Nanobody variants against a HigA2-like protein

The target is a HigA2-like helix-turn-helix domain-containing protein from Xanthomonadaceae.

Target sequence: MKTQNIYALFSSDPAEFNKQALKGKLGITLIQLIRANGWNQSAASEHLKVAQPRVSDLMRGKLDRFSIDALMELMFRAGYMFDYEFGFPDGEHAPPRLEMKLKKAML

Starting nanobody, numbered sequentially along the chain: EVKLVESGGGLVQPGGSLRLSCAASGRILYIIAVGWYRQTPGKQRDLVAGISANGSTNYGDSVKGRFTISRDNTKNTVYLQMNSLKPEDTAVYYCAAVLFTVDDVDPNAYWGQGTQVTVSS

Predicted complex (target, then binder):
């Protein structure tokens, strides 16, 4: 048995689950971007404008020390931005669609 | 692979106490929630206690005030202190977690194999 039961782990607030899931996704994405750029922790510190211990926290998944806002700011400092499209693809009662893509920021 | 391993179950008299442990192992990056469910034969699995990554806790109504969940992040271990045990607490207790592994951008749910708790005179 599963998704409804598992959400009860989160203080009976599904919004808290969704917030933590989004934070996890952003954190993993940022870690993967740092690795894809070939940055060691010193280089990441330089590009992200944060101290090396902060980079270490991120790379070790200590996301309780980061807000969603902070993770997004680090992605922007890494040279990325979000592009997204929002719409209602199947008419009035269809679920809305949001698609987000990372892209290189314009200089 | 992620594994959740429960320990600390057993037989105890009414009014007694037990401490369950759940150790998480594998390529874990971030645990967003972890906790305990229990199940008696022929019945649905019920929430006992949960703790989220931000430290917020949630308890089933029948255990509030008697059970305490806590977490040791340095060991990826969660504990359930069960006090004032009643025969109605007799069940198989399962550890459950929602977490990200180092290799997956989506979180997944994981369950332990369960540990028996029996409260009987």
């Amino acid at each position: 048995m599963k998704t409804q039961n598992i959400y009860a782990l989160f203080s009976s607030d599904p919004a808290e689950f969704n917030k933590q899931a989004l934070k996890g996704k952003l954190g993993i994405t940022l870690i993967q971007l740092i690795r894809a750029n070939g940055w060691n922790q010193s280089a990441a510190s330089e590009h992200l404008k944060v101290a090396q211990p902060r980079v270490s926290d991120l790379m070790r998944g200590k996301l309780d020390r980061f807000s969603i806002d902070a993770l997004m700011e680090l992605m922007f400092r890494a040279g990325y931005m979000f592009d997204y499209e929002f719409g209602f693809p199947d008419g009035e009662h269809a679920p809305p669609r949001l698609e987000m893509k990372l892209k290189k920021a314009m200089l | 692979e992620v594994k959740l391993v429960e320990s600390g179950g057993g037989l105890v008299q009414p009014g007694g106490s037990l401490r369950l442990s759940c150790a998480a192992s594998g390529r874990i990056l971030y645990i967003i929630a972890v906790g305990w469910y229990r199940q008696t034969p022929g019945k649905q699995r019920d929430l006992v206690a949960g703790i989220s990554a931000n430290g917020s806790t949630n308890y089933g109504d029948s255990v509030k005030g008697r059970f305490t969940i806590s977490r040791d992040n340095t060991k990826n271990t969660v504990y359930l202190q069960m006090n004032s045990l009643k025969p109605e607490d007799t069940a198989v207790y399962y550890c459950a977690a929602v977490l990200f592994t180092v290799d997956d951008v989506d979180p997944n749910a994981y369950w332990g194999q369960g540990t028996q708790v029996t409260v009987s005179s």

All structures and effects on binding here are computed predictions, and none has been measured.

The first variant is G35V+A96Y. Binder G35 in CDR1 grazes target L9, and A96 in CDR3 grazes target I6 and L9. Following these mutations, the target is predicted to be bound less well than by the starting design, which remains the running best. Both new side chains reach target L9, but framework Y37 loses its packing there and framework W111 leaves target I6. The added bulk may simply displace existing contacts.

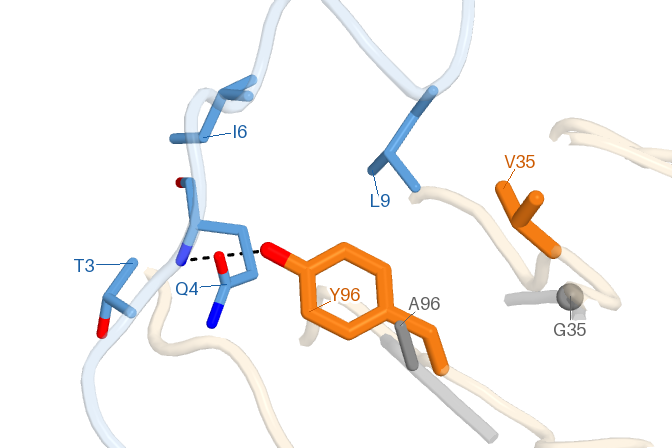
G35V+A96Y beside target T3, Q4, I6 and L9, with old side chains in gray, new ones in orange and target residues in blue. Dashes in these pictures mark polar contacts in a single prediction; the description keeps to bonds found in a majority of the models.

V98Y+T101S changes CDR3, where V98 rests on target I6 and T101 brushes target I28. If these mutations are made, the binder is expected to bind about equally well, and they are not kept. Y98 spreads across target I6, Y7 and F17, while S101 stays marginal. There seems to be room for a ring at 98, without evident benefit.

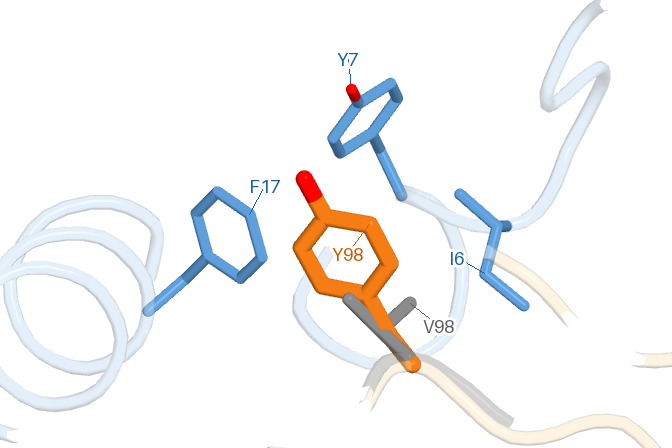
V98Y with target I6, Y7 and F17.

In S56T+A96E, CDR2 residue S56 starts out skimming target S11, and A96 lies lightly against target I6 and L9. The pair has essentially no effect on predicted binding and is set aside. E96 meets target I6, while T56 finds no stable partner. Binder Y37 and W111 again lose packing, possibly offset by new contacts from binder A33 and N58.

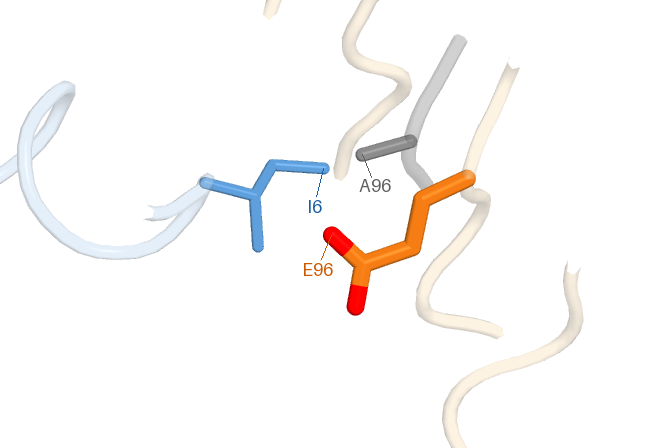
A96E with target I6.

G35E+S52Y replaces two small residues: G35 just reaches target L9, and CDR2 residue S52 just reaches target L9 and F10. If the binder takes on both, its modelled engagement is severely impaired, so neither is retained. No reliable bound arrangement emerges. A charge and a large ring may be hard to fit against this hydrophobic patch, but their effects cannot be separated.

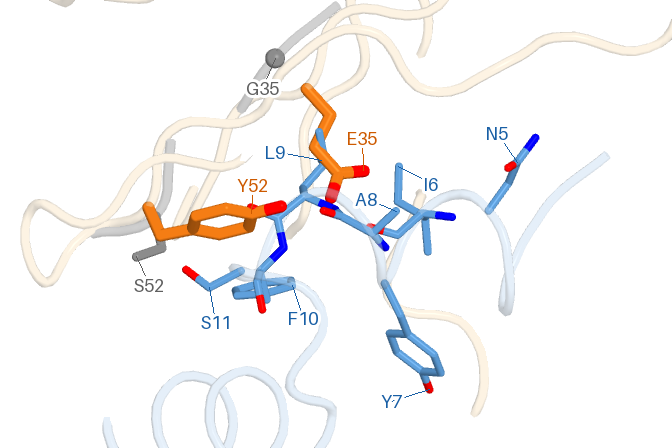
G35E+S52Y laid onto the earlier design's pose, with target residues N5 through S11.

Next comes Y30W+A109D. CDR1 residue Y30 hydrogen-bonds to target Q20 and lies over target G24 and L63, while A109 in CDR3 grazes target I6. The binder bearing this pair is predicted to stick about as well as the running best, which stands. W30 gives up the hydrogen bond but covers target L63 and D64, and D109 meets target I6. Another aromatic can apparently serve at 30.

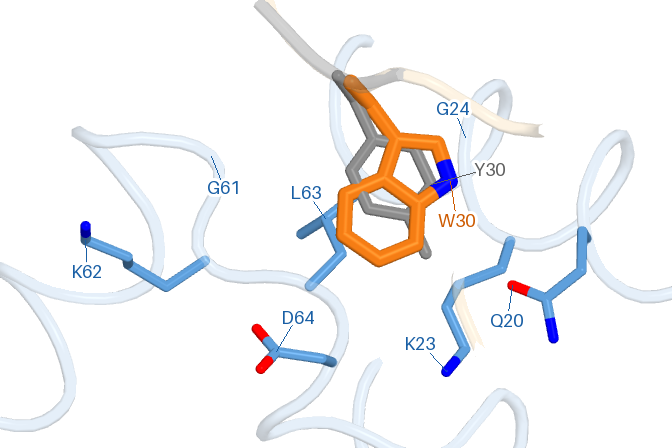
Y30W with nearby target residues, including Q20, G24, L63 and D64.

G50M+P107E alters a CDR2 glycine at the edge of target L9 and a CDR3 proline at the edge of target K25. When it is introduced into the running best, computed binding is essentially unchanged, and the pair is dropped. E107 forms a salt bridge with target K25, while M50 only brushes target L9 and S12. Binder D106 already pairs with that lysine, so another acid may add little.

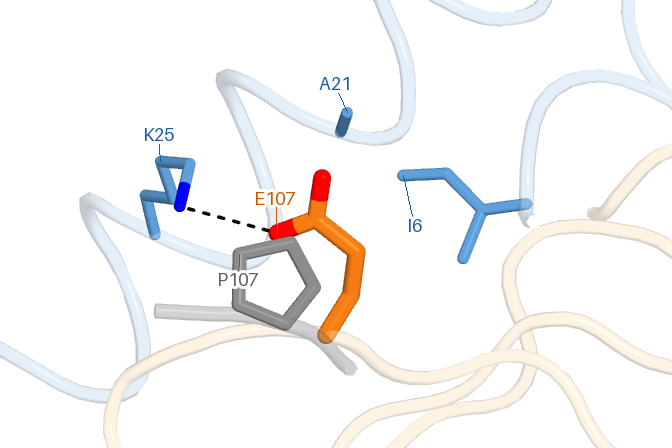
P107E with target I6, A21 and K25.

S52V+N54G falls in CDR2, where S52 skims target L9 and F10 and N54 hydrogen-bonds to target E16. Following these mutations, the target is predicted to be bound better, and this variant becomes the running best. V52 sits against target E16 and Q20, while G54 loses the hydrogen bond. Binder S56 now bonds to target D13, and binder N58 contacts target S12. A compact hydrophobe and a flexible glycine may together let the loop settle closer.

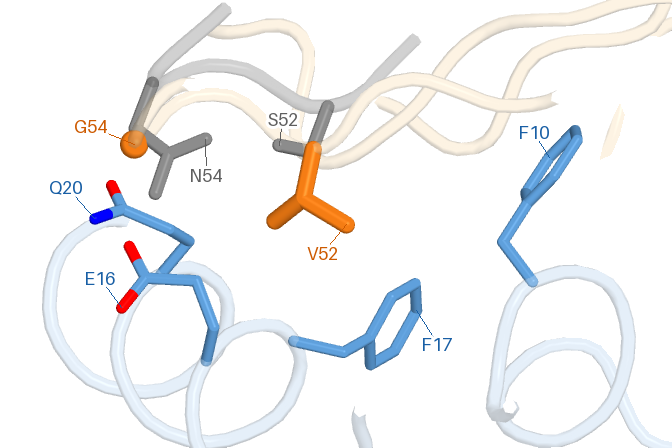
S52V+N54G with target F10, E16, F17 and Q20.

A96V+V98L modestly enlarges two CDR3 residues. In the running best, A96 has no stable target contact, and V98 touches target I6 and F17. If both mutations are made, the binder is expected to bind better, and they are carried forward. V96 reaches target L9, L98 keeps the same partners, and binder V102 gains backbone hydrogen bonds to target Q32 and R35. The aliphatic pair plausibly fills the hydrophobic patch more snugly and helps position CDR3.

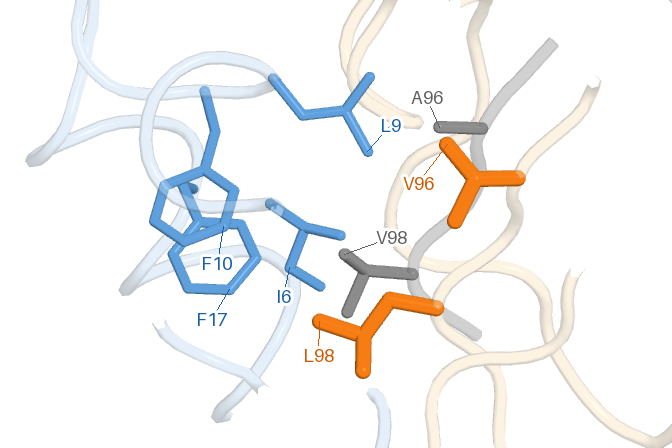
A96V+V98L with target I6, L9, F10 and F17.

V96Y+F100K stays in CDR3, where V96 contacts target L9 and F100 lies along a target helix at G24, K25 and I28. The pair greatly weakens predicted binding and is rejected. The complex can no longer be placed with confidence. Tyrosine may crowd position 96, and lysine swaps a packing ring for a positive charge near target K25, so either could be responsible.

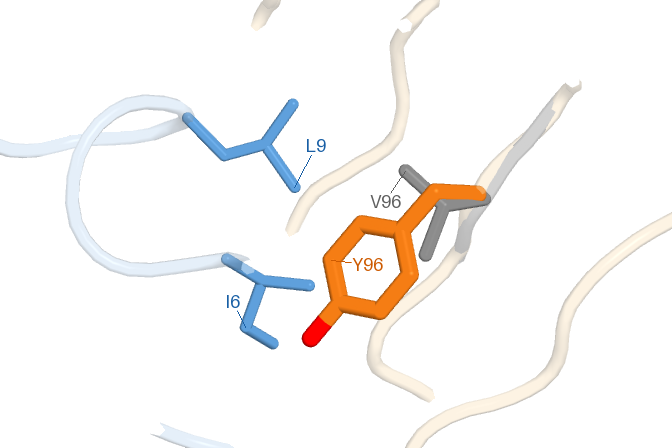
V96Y laid onto the earlier design's pose, with target I6 and L9.

In G54H+S56Y, the outgoing G54 grazes target E16 and Q20, while S56 hydrogen-bonds to target D13 and touches target E16. If the binder takes on this pair, its engagement is predicted to be impaired, so the running best holds. H54 makes only glancing contacts and Y56 has no steady partner. Binder T57 and N58 also let go of target S12, suggesting that large residues here unseat CDR2.

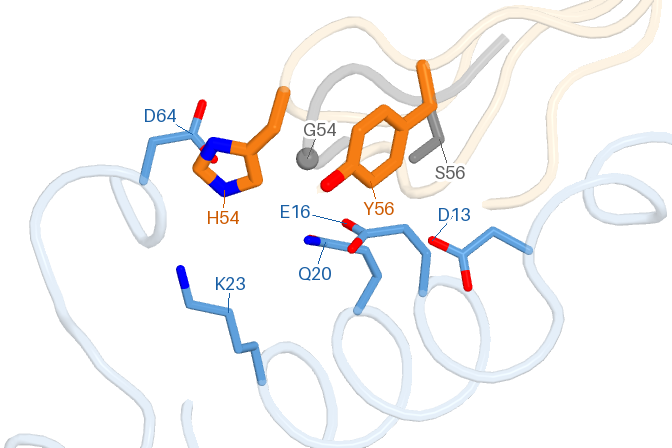
G54H+S56Y with target D13, E16, Q20, K23 and D64.

L29F is a single CDR1 mutation at a leucine nestled against target I28, I31 and G61. The binder bearing it is predicted to stick better than the running best and takes its place. F29 keeps those partners and adds target G27 and L63. Elsewhere, framework R45 reaches target Q4 and binder V105 reaches target I28. The target's glycines probably leave a shallow hollow, rimmed by hydrophobic side chains, that a flat ring covers more fully.

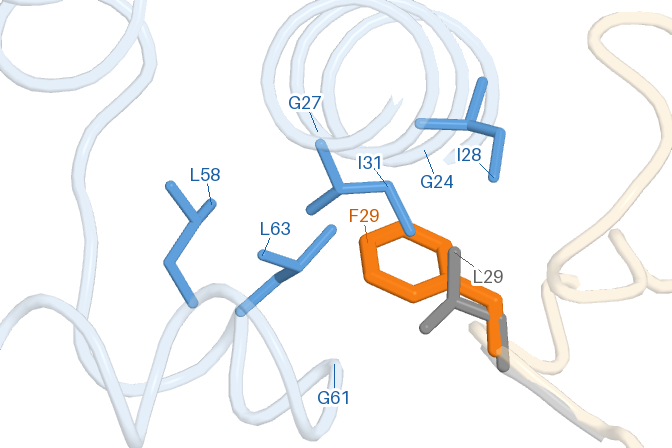
L29F with target G24, G27, I28, I31, L58, G61 and L63.

T57K changes a CDR2 residue that makes a backbone hydrogen bond to target S12. When it is introduced, modelled binding stays about the same, and threonine is kept. K57 makes the same bond, as one would expect of an interaction that does not use the side chain.

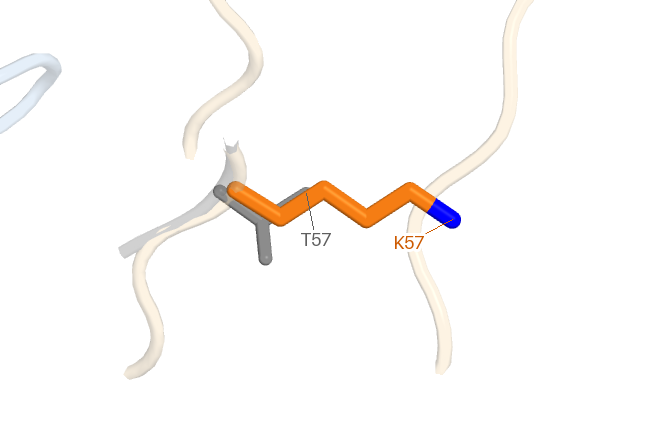
T57K, with no target residue close enough to be drawn.

V105I+N108F lies in CDR3. V105 makes a backbone hydrogen bond to target K25 and leans on target I28, whereas N108 has no stable partner. Following these mutations, the target is expected to be bound about as well as by the running best, which is unchanged. I105 keeps both interactions and adds target T29, while F108 remains unengaged. The extra hydrophobic surface seems to find little to bury itself against.

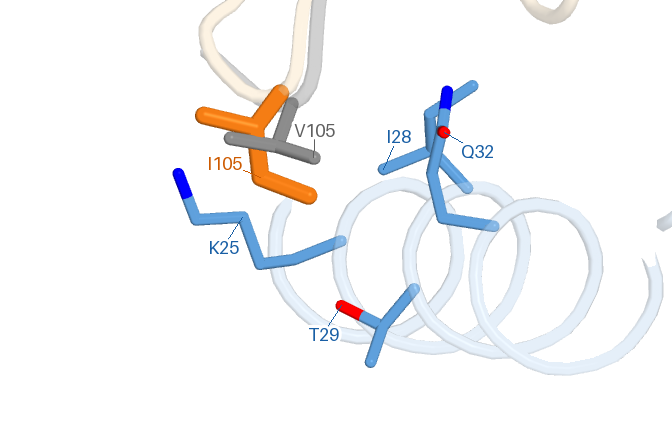
V105I with target K25, I28, T29 and Q32.

V52Y+V105S replaces V52, now against target F10, E16 and Q20, and V105, which contacts target K25 and I28. If both mutations are made, the binder is predicted to bind worse, so the valines stay. Y52 trades target Q20 for F17, and S105 keeps the backbone bond but loses target I28. Framework Y37 and L47 shift from target N5 and A8 toward L9 and F10. The cost could come from this slippage, the lost packing, or both.

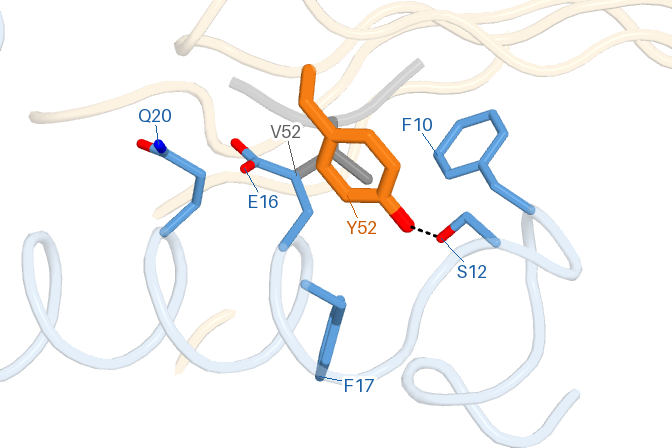
V52Y with target F10, S12, E16, F17 and Q20.

G50W+A53L is in CDR2, where G50 skims target L9 and A53 rests on target Q20. The pair sharply weakens computed binding and is discarded. W50 presses against target L9 and F10, but L53 hardly reaches target Q20. Binder L47 and N58 lose their hold on target A8, and binder T57 loses its bond to target S12. Since methionine is tolerated at 50 in an earlier variant, the trouble may be the rigid indole, the larger residue at 53, or both.

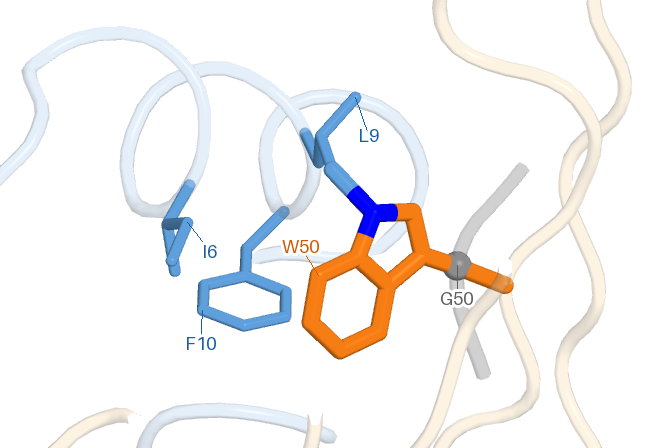
G50W with target I6, L9 and F10.

Y30G+V105I changes the tyrosine that engages target Q20, G24 and L63, along with the valine at target K25 and I28. If the binder takes on this pair, its predicted engagement is greatly impaired, and the running best stays. G30 has no lasting contact, while I105 keeps its backbone bond and packing. Because V105I is tolerated alongside N108F, loss of the ring at 30 is the likelier cause.

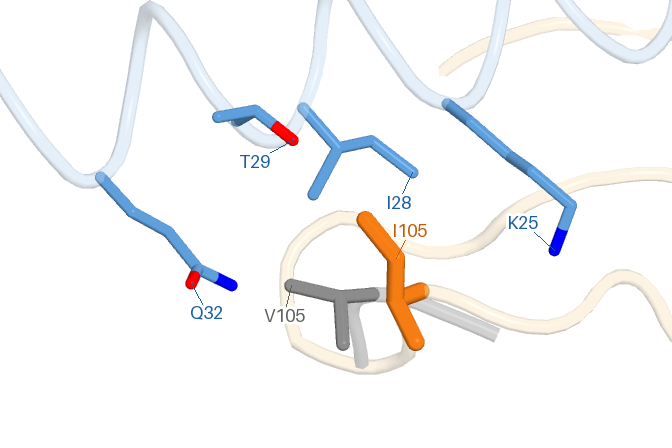
V105I with target K25, I28, T29 and Q32.

The best design overall carries L29F+S52V+N54G+A96V+V98L. It is predicted to bind far better than the start, with a confidently modelled interface.

Final sequence: EVKLVESGGGLVQPGGSLRLSCAASGRIFYIIAVGWYRQTPGKQRDLVAGIVAGGSTNYGDSVKGRFTISRDNTKNTVYLQMNSLKPEDTAVYYCVALLFTVDDVDPNAYWGQGTQVTVSS

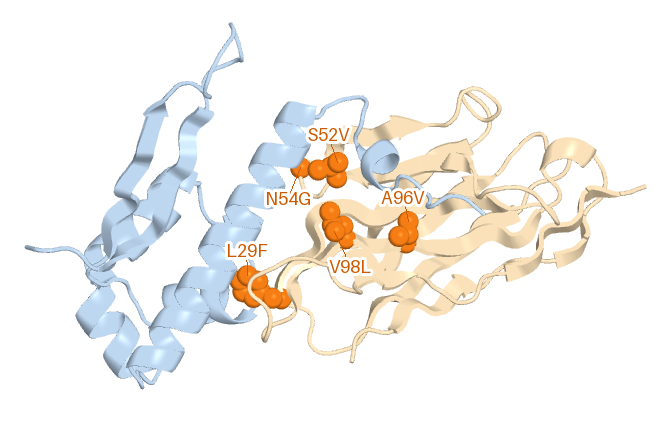
The whole final complex, with the target in pale blue, the binder in pale orange and the side chains that differ from the start as orange spheres.

The predictions favor a binder that lays aromatic rings over the target surface around G24, G27, I28 and L63. That means phenylalanine at binder position 29, tyrosine or tryptophan at 30, and probably retaining F100. The target's hydrophobic patch of I6, L9, F10 and F17 suits moderate aliphatic side chains, as in binder V96 with L98, and V52 with G54, although each pair is only assessed together. Binder I32 and framework Y37, L47 and W111 complete that side of the interface.

Around this packing, the predictions favor small CDR2 residues at 53, 54 and 56, with the loop's hydrogen bonds to target A8 and S11 through D13 intact. In CDR3, the favored design has backbone bonds from V102 and V105 and a salt bridge from D106 to target K25. Extra charge or bulk at binder 57, 107, 108 and 109 brings no evident predicted gain. The things to avoid are stripping the ring from 30 or 100, enlarging G35, and putting large aromatics at 50, 52, 56 or 96, bearing in mind that each of these warnings rests on paired mutations.